User: One lysine stands out in this target's binding site: a positive charge in a loop, beside a helix end rich in proline and greasy side chains. The target is Immunity protein Imm33 domain-containing protein, from Bacteria, and the binder is a nanobody. Both are numbered sequentially along the chains shown here.
Target sequence: MGSNNYKLKSQDIKELVPSMGYCYASDTITVDGMKVGYMYREIRDDNDDSGWRFLSGTETEEYVEDDTNSMFFEVNVIANYDPAIIPYLKMRVGTELERVEGTDTFQAVEPE
Starting binder sequence: EVQLVESGGGLVQAGGSLRLSCVASGIILSEDTMAWYRQPPGNERDWVATIIDGITVYADSVKGRFTVSRDNAKNTLYLQMNSLEPEDTATYYCWDADDQIWGQGTLVTVSS

The predicted pose of the binder on its target:
């Protein structure tokens, strides 16, 4: 579970954002090298949880439901994988964004 | 009323430089996460650079050529663009993440 072959090594991680606590990220990002396609901020599990959750958008429901397919990281680590998320990181709990296809821009998911 | 107004765009030869300004009214920029985006003709708006808590981060396509800075006394965000290429032709937008407000944009045209 925690021994996946991550694309970035710890010595390659730069401080791109101030400490915000941890997040959960799909292995499709950190192991498979896909960009963040979907990001949302939910109520924190504890004081050290930023509330952010990151997916590539390629995951099936079965993939997402299996918690072995994701891991917690410092938010800064995911910012190193995909710096395009950084402008949005201070948005409040309840934020839900999808990447505009072919760009590094995110937009709010339209409510139903 | 909160407004962001970009200026400094224009026609420039390839290899040239240009400085864009984004002046805010109705808010104080000094603590806000701010970003520059650009929209090439006929294409989607795309991320260029972000400033968050004094840290600047750039898209790979502009890294080393573009620099973001902020002048708190003038309530202004800048984008210094050096070594401009025709592919940099776009309307450039300033965005304030905290208030989620876009400027009106300033057109940059880079001729070969």
């Amino acid at each position: 579970m925690g021994s996946n072959n991550y694309k970035l090594k710890s010595q390659d991680i730069k401080e791109l954002v101030p400490s915000m606590g941890y997040c959960y990220a799909s292995d499709t990002i950190t192991v498979d090298g896909m960009k963040v396609g979907y990001m949302y901020r939910e109520i924190r599990d504890d004081n050290d949880d930023s509330g952010w959750r990151f997916l590539s958008g390629t995951e099936t429901e079965e993939y997402v439901e299996d918690d072995t397919n994701s891991m917690f990281f410092e938010v800064n680590v995911i910012a190193n994988y995909d710096p395009a998320i950084i402008p949005y990181l201070k948005m409040r709990v309840g934020t839900e964004l999808e990447r505009v296809e072919g760009t590094d821009t995110f937009q709010a998911v339209e409510p139903e | 009323e909160v407004q962001l107004v970009e200026s400094g765009g224009g026609l420039v030869q390839a290899g040239g430089s240009l400085r864009l300004s984004c002046v805010a009214s109705g808010i104080i920029l000094s603590e806000d996460t701010m970003a520059w985006y650009r929209q090439p003709p006929g294409n989607e708006r795309d991320w260029v650079a972000t400033i968050i808590d004094g840290i600047t981060v750039y898209a790979d396509s502009v890294k080393g050529r573009f620099t973001v800075s902020r002048d708190n006394a003038k309530n202004t965000l800048y984008l210094q663009m050096n070594s401009l290429e025709p592919e940099d032709t776009a309307t450039y937008y300033c965005w304030d993440a905290d208030d989620q407000i876009w400027g009106q944009g300033t057109l940059v045209t880079v001729s070969s």
What holds the two together at the outset?

Model: The lysine is the target's Lys90, and in the starting model the binder's Asp53 forms a salt bridge with it. Around that pair, the binder's Ile52, Ile55 and Val57 cover the target's Val17, Pro18, Leu16 and Ile86, while Ala35, Thr50 and Trp95 sit against Pro87. Framework residues 44 to 47 reach the target's loop around Thr103 to Thr105. Every structure here, and every gain, loss or tie, is a computer estimate, not a laboratory measurement.

User: Assume Ile52Ser and Ala97Tyr were introduced together. Ile52, in CDR2, packs against the target's Val17, Pro18, Ile86 and Lys90; Ala97, in CDR3, just grazes Pro87. Is binding to the target predicted to drop?

Model: Yes, it's predicted to drop, and by a large margin, so the parent sequence stays as it is. The model no longer settles on a reliable placement, leaving no new contacts to read. Serine offers less greasy surface than isoleucine, and tyrosine is far bulkier than alanine. Either could plausibly hurt, but the pair can't say which does.

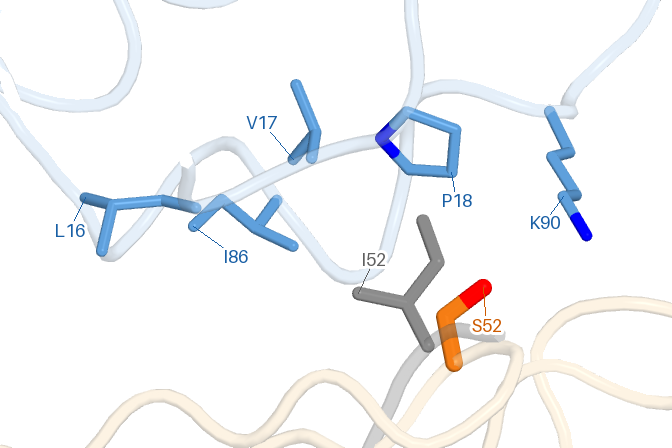
Ile52Ser laid onto the earlier design's pose, with the old side chain gray, the new one orange and the target's Leu16, Val17, Pro18, Ile86 and Lys90 blue. Each close-up shows one of several predicted models, with close polar atoms joined by dashes; the text goes by what most predictions agree on, which may be fewer bonds.

User: Can you tell me whether the Ile52Val, Val57Met variant is better, worse or the same as the parent sequence for binding the target? Ile52 has the contacts just described, and Val57, also in CDR2, packs on the target's Leu16 and Ile86.

Model: Worse, by a large predicted margin; the parent sequence is kept. Again the binder has no dependable modelled position. Both substitutions swap one greasy side chain for another, so lost greasiness is not an obvious cause. Changed size and shape may matter, but the contacts don't explain the result, and the two effects can't be separated.

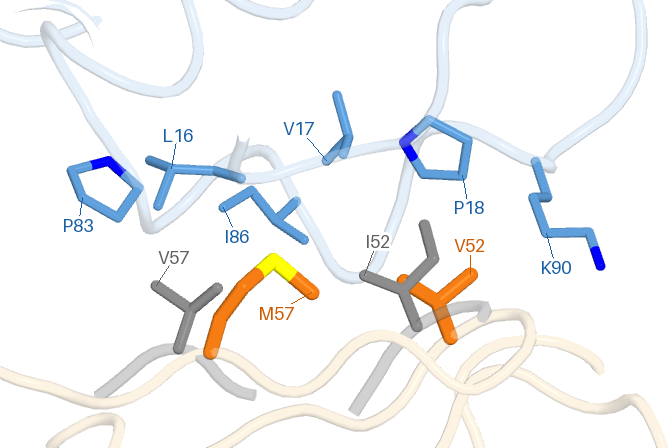
Ile52Val and Val57Met beside the target's Leu16, Val17, Pro18, Pro83, Ile86 and Lys90.

User: Claim: the Ala35Leu, Ile55Phe variant and the parent sequence bind the target about equally. Ala35, in CDR1, sits on the target's Pro87, and Ile55, in CDR2, on Leu16. True or false?

Model: False; the variant is predicted to bind much worse, and the parent sequence is unchanged. No trustworthy pose comes out of the modelling. Both new side chains are larger than the ones they replace, so crowding is a reasonable inference, though it could arise at either position or at both.

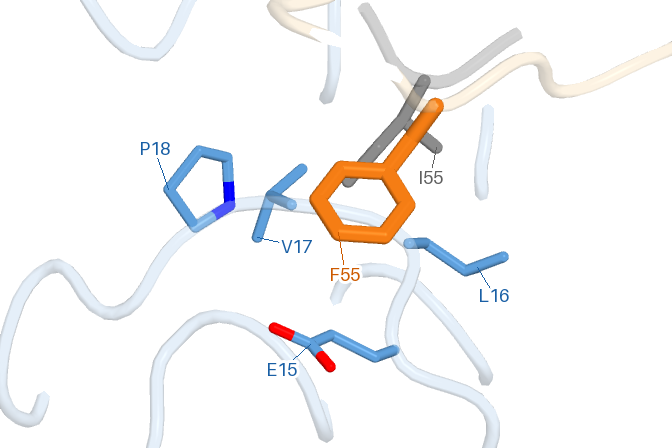
Ile55Phe beside the target's Glu15, Leu16, Val17 and Pro18.

User: If we introduced Asp53Gly with Ala97Val, should we expect the binder to improve? Asp53, in CDR2, packs on the target's Pro18 and holds the salt bridge to Lys90, while Ala97 only brushes Pro87.

Model: No, expect a steep decline, according to the predictions. The parent sequence carries on, and the variant's interface can't be modelled with confidence. Glycine has no charge to offer Lys90, which probably costs something. Valine also adds bulk at position 97, so the blame can't be assigned to one substitution.

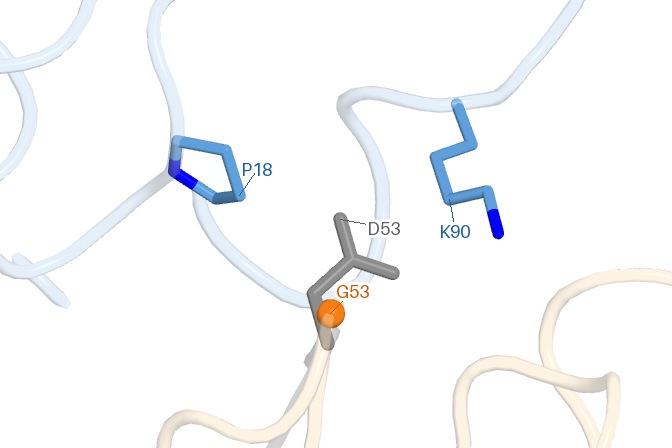
Asp53Gly beside the target's Pro18 and Lys90.

User: Relative to the parent sequence, would Thr50Asp alone be expected to raise or lower binding to the target? Thr50 is a CDR2 residue resting on the target's Pro87.

Model: Lower it, most likely, and by a lot. The parent sequence stands, and the predicted complex loses its well-defined arrangement. This is a single substitution, so the predicted loss belongs to position 50. A likely reason is that aspartate brings a negative charge to a spot facing greasy proline.

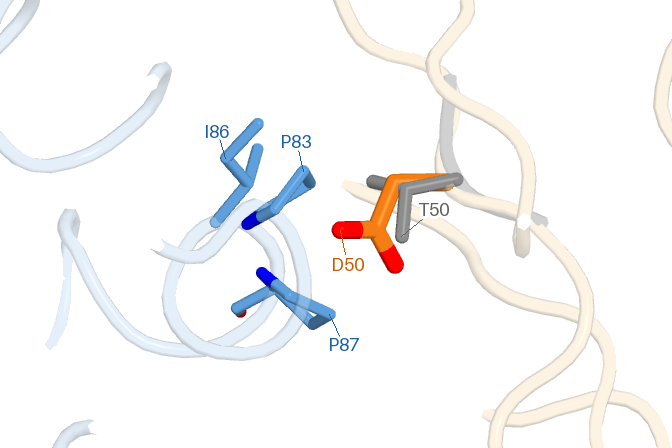
Thr50Asp laid onto the earlier design's pose, beside the target's Pro83, Ile86 and Pro87.

User: Assume Ala35Ile and Thr50Pro were introduced together. Both original side chains pack on the target's Pro87. Is binding predicted to drop?

Model: Yes, a large drop is predicted, and the parent sequence remains. Once more, no binding position can be trusted. Isoleucine is bulkier than alanine, and proline is more rigid than threonine and lacks its hydroxyl. Either change might disturb the contact with Pro87, but this pair doesn't separate them.

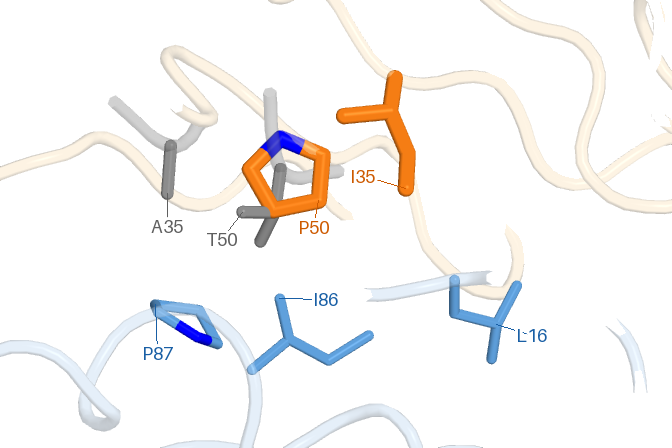
Ala35Ile and Thr50Pro beside the target's Leu16, Ile86 and Pro87.

User: Is the Asp53Glu variant better, worse or the same as the parent sequence for binding the target? Asp53 packs on the target's Pro18 and pairs with Lys90.

Model: Better, by prediction, so Glu53 joins the parent sequence. Glu53 still packs on Pro18 but no longer forms the salt bridge itself. Instead, the binder's Asp98, in CDR3, now pairs with Lys90, while Ile52 loses its packing on Ile86. Glutamate keeps the negative charge on a longer side chain, which may favor this rearrangement.

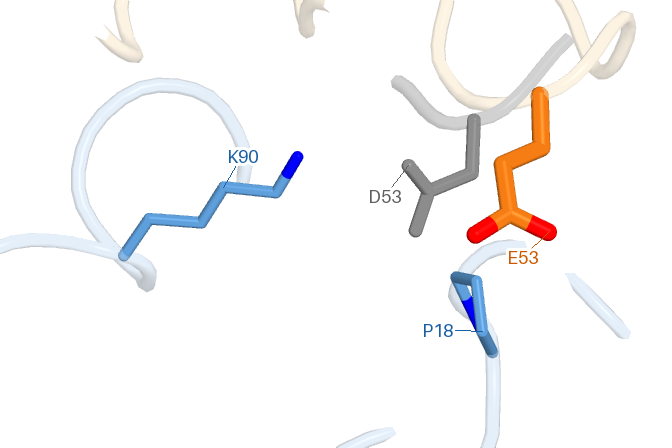
Asp53Glu beside the target's Pro18 and Lys90.

User: Claim: the Ala97Leu variant and the parent sequence, now carrying Glu53, bind the target about equally. Ala97 makes only light contact with the target's Pro87. True or false?

Model: False; the variant is predicted to bind far worse, and the parent sequence doesn't change. The model finds no reliable pose. With nothing else altered, the loss traces to position 97. Leucine is greasy, as alanine is, but considerably larger, so a shortage of room is the likelier explanation.

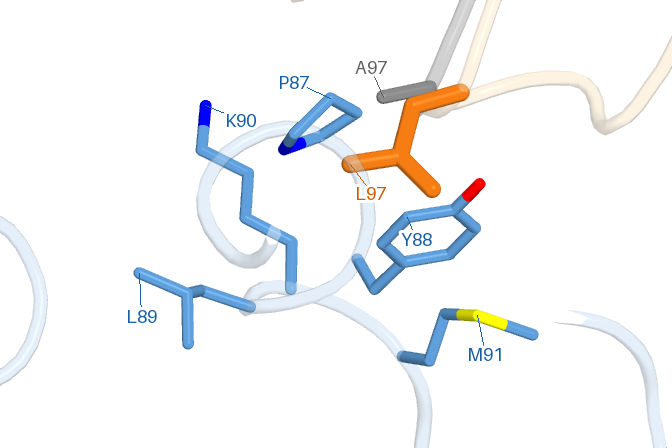
Ala97Leu beside the target's Pro87, Tyr88, Leu89, Lys90 and Met91.

User: If we introduced Ala59Tyr, should we expect the binder to improve? Ala59 lies toward the end of CDR2 and has only a faint contact with the target's Asp104.

Model: No, expect a large decline in predicted binding. The parent sequence is retained, and the variant yields no interface clear enough to interpret. Tyrosine could in principle offer more contact than alanine, but its much greater size may be hard to fit here.

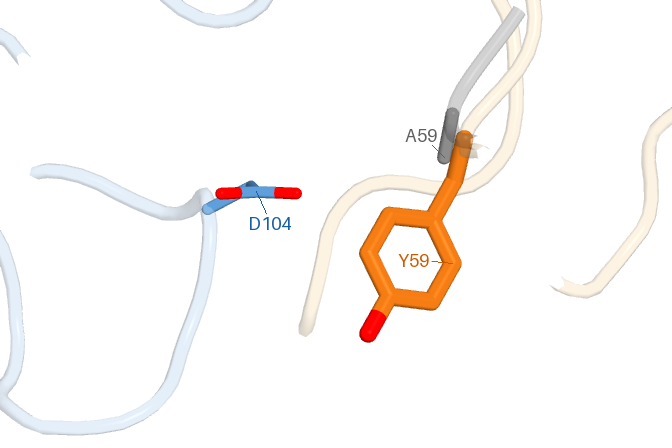
Ala59Tyr beside the target's Asp104.

User: Relative to the parent sequence, would Thr33Glu be expected to raise or lower binding? Thr33, in CDR1, hydrogen-bonds to the target's Lys90.

Model: Lower it, most likely, and sharply. The parent sequence keeps Thr33, since the variant has no confidently modelled pose. On charge alone, glutamate might seem a good partner for Lys90, so simple attraction doesn't account for this prediction. Nor do the contacts, because none can be read reliably.

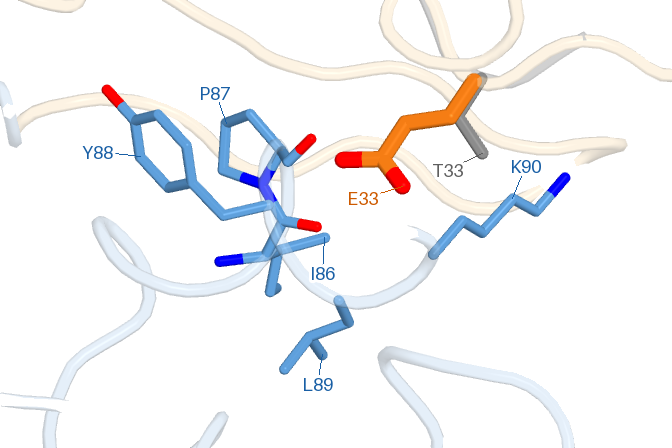
Thr33Glu laid onto the earlier design's pose, beside the target's Ile86, Pro87, Tyr88, Leu89 and Lys90.

User: Assume the opposite charge, Thr33Lys, were introduced at that same position, again replacing the threonine that hydrogen-bonds to Lys90. Is binding predicted to drop?

Model: Yes, and again the predicted drop is large, so Thr33 stays in the parent sequence. The placement is too uncertain to list new contacts. Here there is a simple candidate reason: a second lysine near Lys90 sets two positive charges against each other.

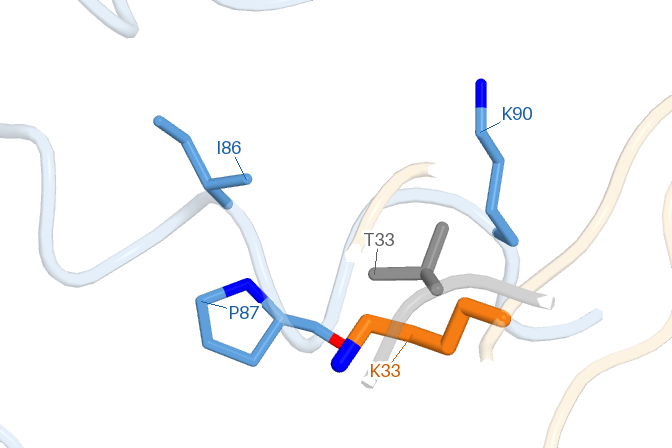
Thr33Lys beside the target's Ile86, Pro87 and Lys90.

User: Is the Asp98Gln variant better, worse or the same as the parent sequence for binding the target? Asp98, in CDR3, currently holds the salt bridge to Lys90.

Model: Much worse, according to the predictions, and the parent sequence keeps Asp98. Gln98 has no lasting contact with the target. Glu53 takes over the salt bridge to Lys90 and Glu44 packs on Thr103, but Thr33 loses its hydrogen bond to Lys90. Glutamine is polar but uncharged, and a charge from position 53 apparently doesn't make up for the one lost at 98.

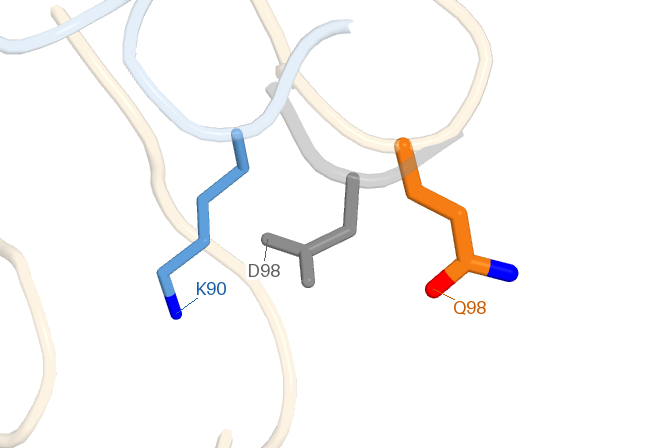
Asp98Gln beside the target's Lys90.

User: Claim: the Glu53Arg variant and the parent sequence bind the target about equally. Glu53 packs on the target's Pro18. True or false?

Model: False; the variant is predicted to bind worse, so Glu53 remains in the parent sequence. Arg53 still packs on Pro18, and Ala97 now packs on Pro87. Against that, Thr33 loses its hydrogen bond to Lys90 and Val57 its packing on Ile86. A positive charge in the neighborhood of Lys90 is probably unwelcome.

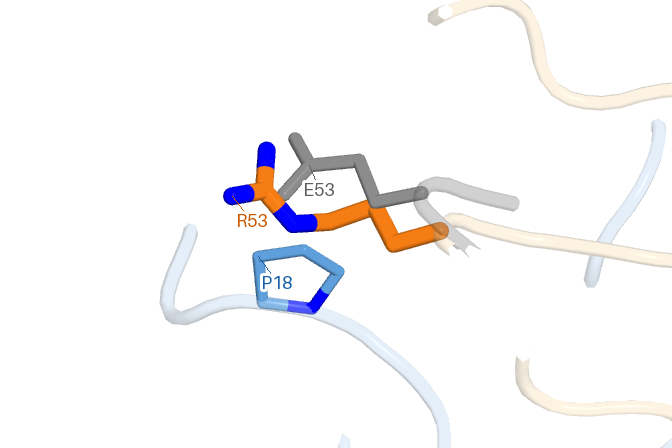
Glu53Arg beside the target's Pro18.

User: If we introduced Ile55Arg, should we expect the binder to improve? In the current parent sequence, Ile55 packs on the target's Glu15 and Leu16.

Model: Yes, improvement is expected from the predictions, and Arg55 enters the parent sequence. Arg55 keeps the packing on Glu15 and Leu16, and adds a salt bridge to Glu15 and a hydrogen bond to that residue's backbone. Elsewhere, Ile52 packs on Ile86 and Ala97 on Pro87. The likely benefit is a positive charge meeting the target's negative one.

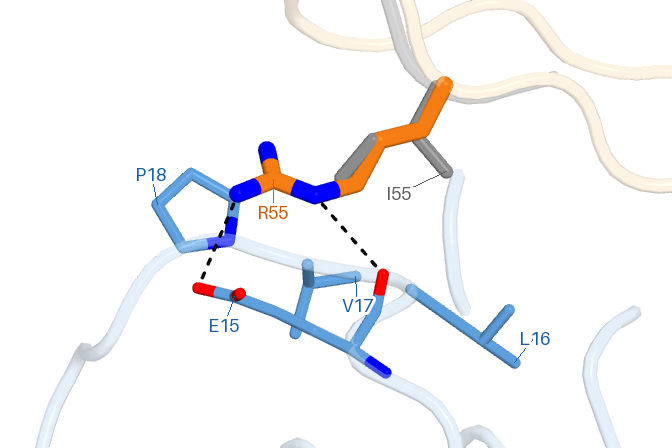
Ile55Arg beside the target's Glu15, Leu16, Val17 and Pro18.

User: Relative to this parent sequence, would Thr33Ile together with Ile52Val be expected to raise or lower binding? Thr33 now touches the target's Pro87 and Lys90 only lightly, and Ile52 packs on Val17, Pro18 and Ile86.

Model: Raise it, most likely, so both substitutions are carried forward. Ile33 packs on Ile86 and Lys90, while Val52 keeps only Val17. The side chain of Trp95 gains a hydrogen bond to the backbone of Pro87; Glu53 stops packing on Pro18, and Val57 on Ile86. Greasy Ile33 against Ile86 is a plausible source of the gain, but the pair leaves the credit unsettled.

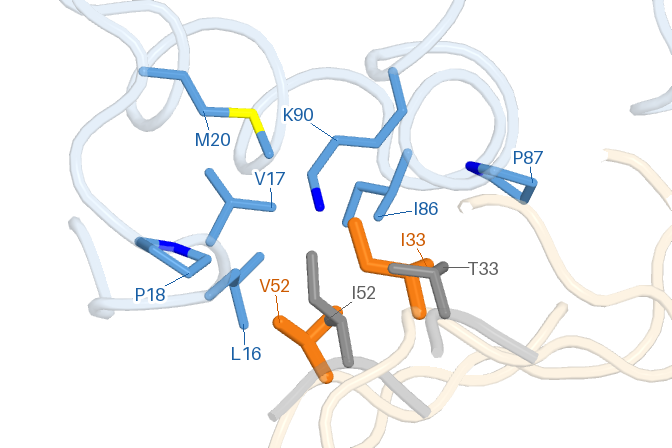
Thr33Ile and Ile52Val beside the target's Leu16, Val17, Pro18, Met20, Ile86, Pro87 and Lys90.

User: Assume Asp98Asn were introduced into that new parent sequence, where Asp98 packs on the target's Lys90 and forms a salt bridge with it. Is binding predicted to drop?

Model: Yes, it's predicted to drop, and the parent sequence keeps Asp98. Asn98 makes no steady contact with the target. Asparagine is close to aspartate in size but has no charge, so the lost attraction to Lys90 is the likely reason.

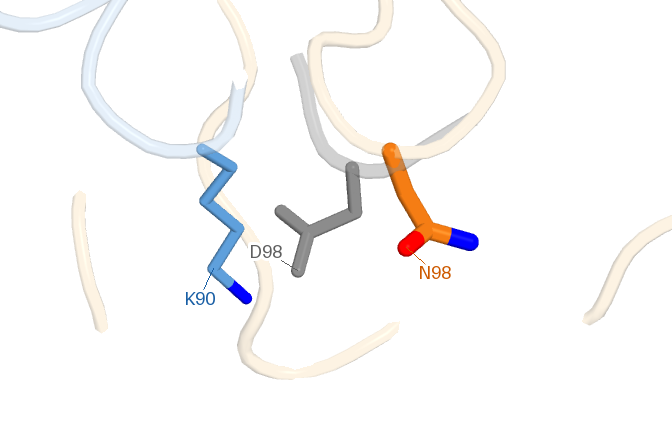
Asp98Asn beside the target's Lys90.

User: Which design finishes as the best, and how does it compare with the start?

Model: It is the parent sequence just used, carrying Thr33Ile, Ile52Val, Asp53Glu and Ile55Arg. It is predicted to bind far better than the starting design, though whether it really binds is unknown.
Final binder sequence: EVQLVESGGGLVQAGGSLRLSCVASGIILSEDIMAWYRQPPGNERDWVATIVEGRTVYADSVKGRFTVSRDNAKNTLYLQMNSLEPEDTATYYCWDADDQIWGQGTLVTVSS

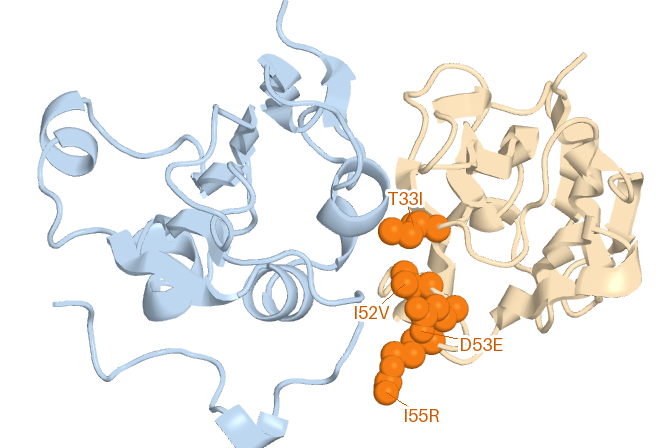
The whole final complex, with the target pale blue, the binder pale orange and the side chains that differ from the start shown as orange spheres.

User: So what does this target want from a binder?

Model: The predictions favor matching its charges first. Lys90 wants a negative partner at binder position 98: aspartate serves, while uncharged glutamine and asparagine both fall short. Position 53 favors glutamate over aspartate, and arginine does worse there. At position 55, arginine suits Glu15 and still covers Leu16.

The greasy patch formed by Val17, Ile86 and Pro87 favors modest, well-fitted side chains. Position 33 disfavors either charge, while isoleucine appears in the best design. Valine at 52 is acceptable alongside it, though valine fared badly when paired with Val57Met, so context matters.

Position 97 is best left as alanine, since leucine alone is predicted to be very costly. Alanine at 59 and threonine at 50 also look worth keeping, given the losses with tyrosine and aspartate. Larger residues at 35 are suspect, but were only tried in pairs. Trp95 and framework residues 44 to 47 also contact the target in the final model, but no substitution tests them. The main things to avoid are bulk where the fit is close, positive charge near Lys90, and the loss of Asp98.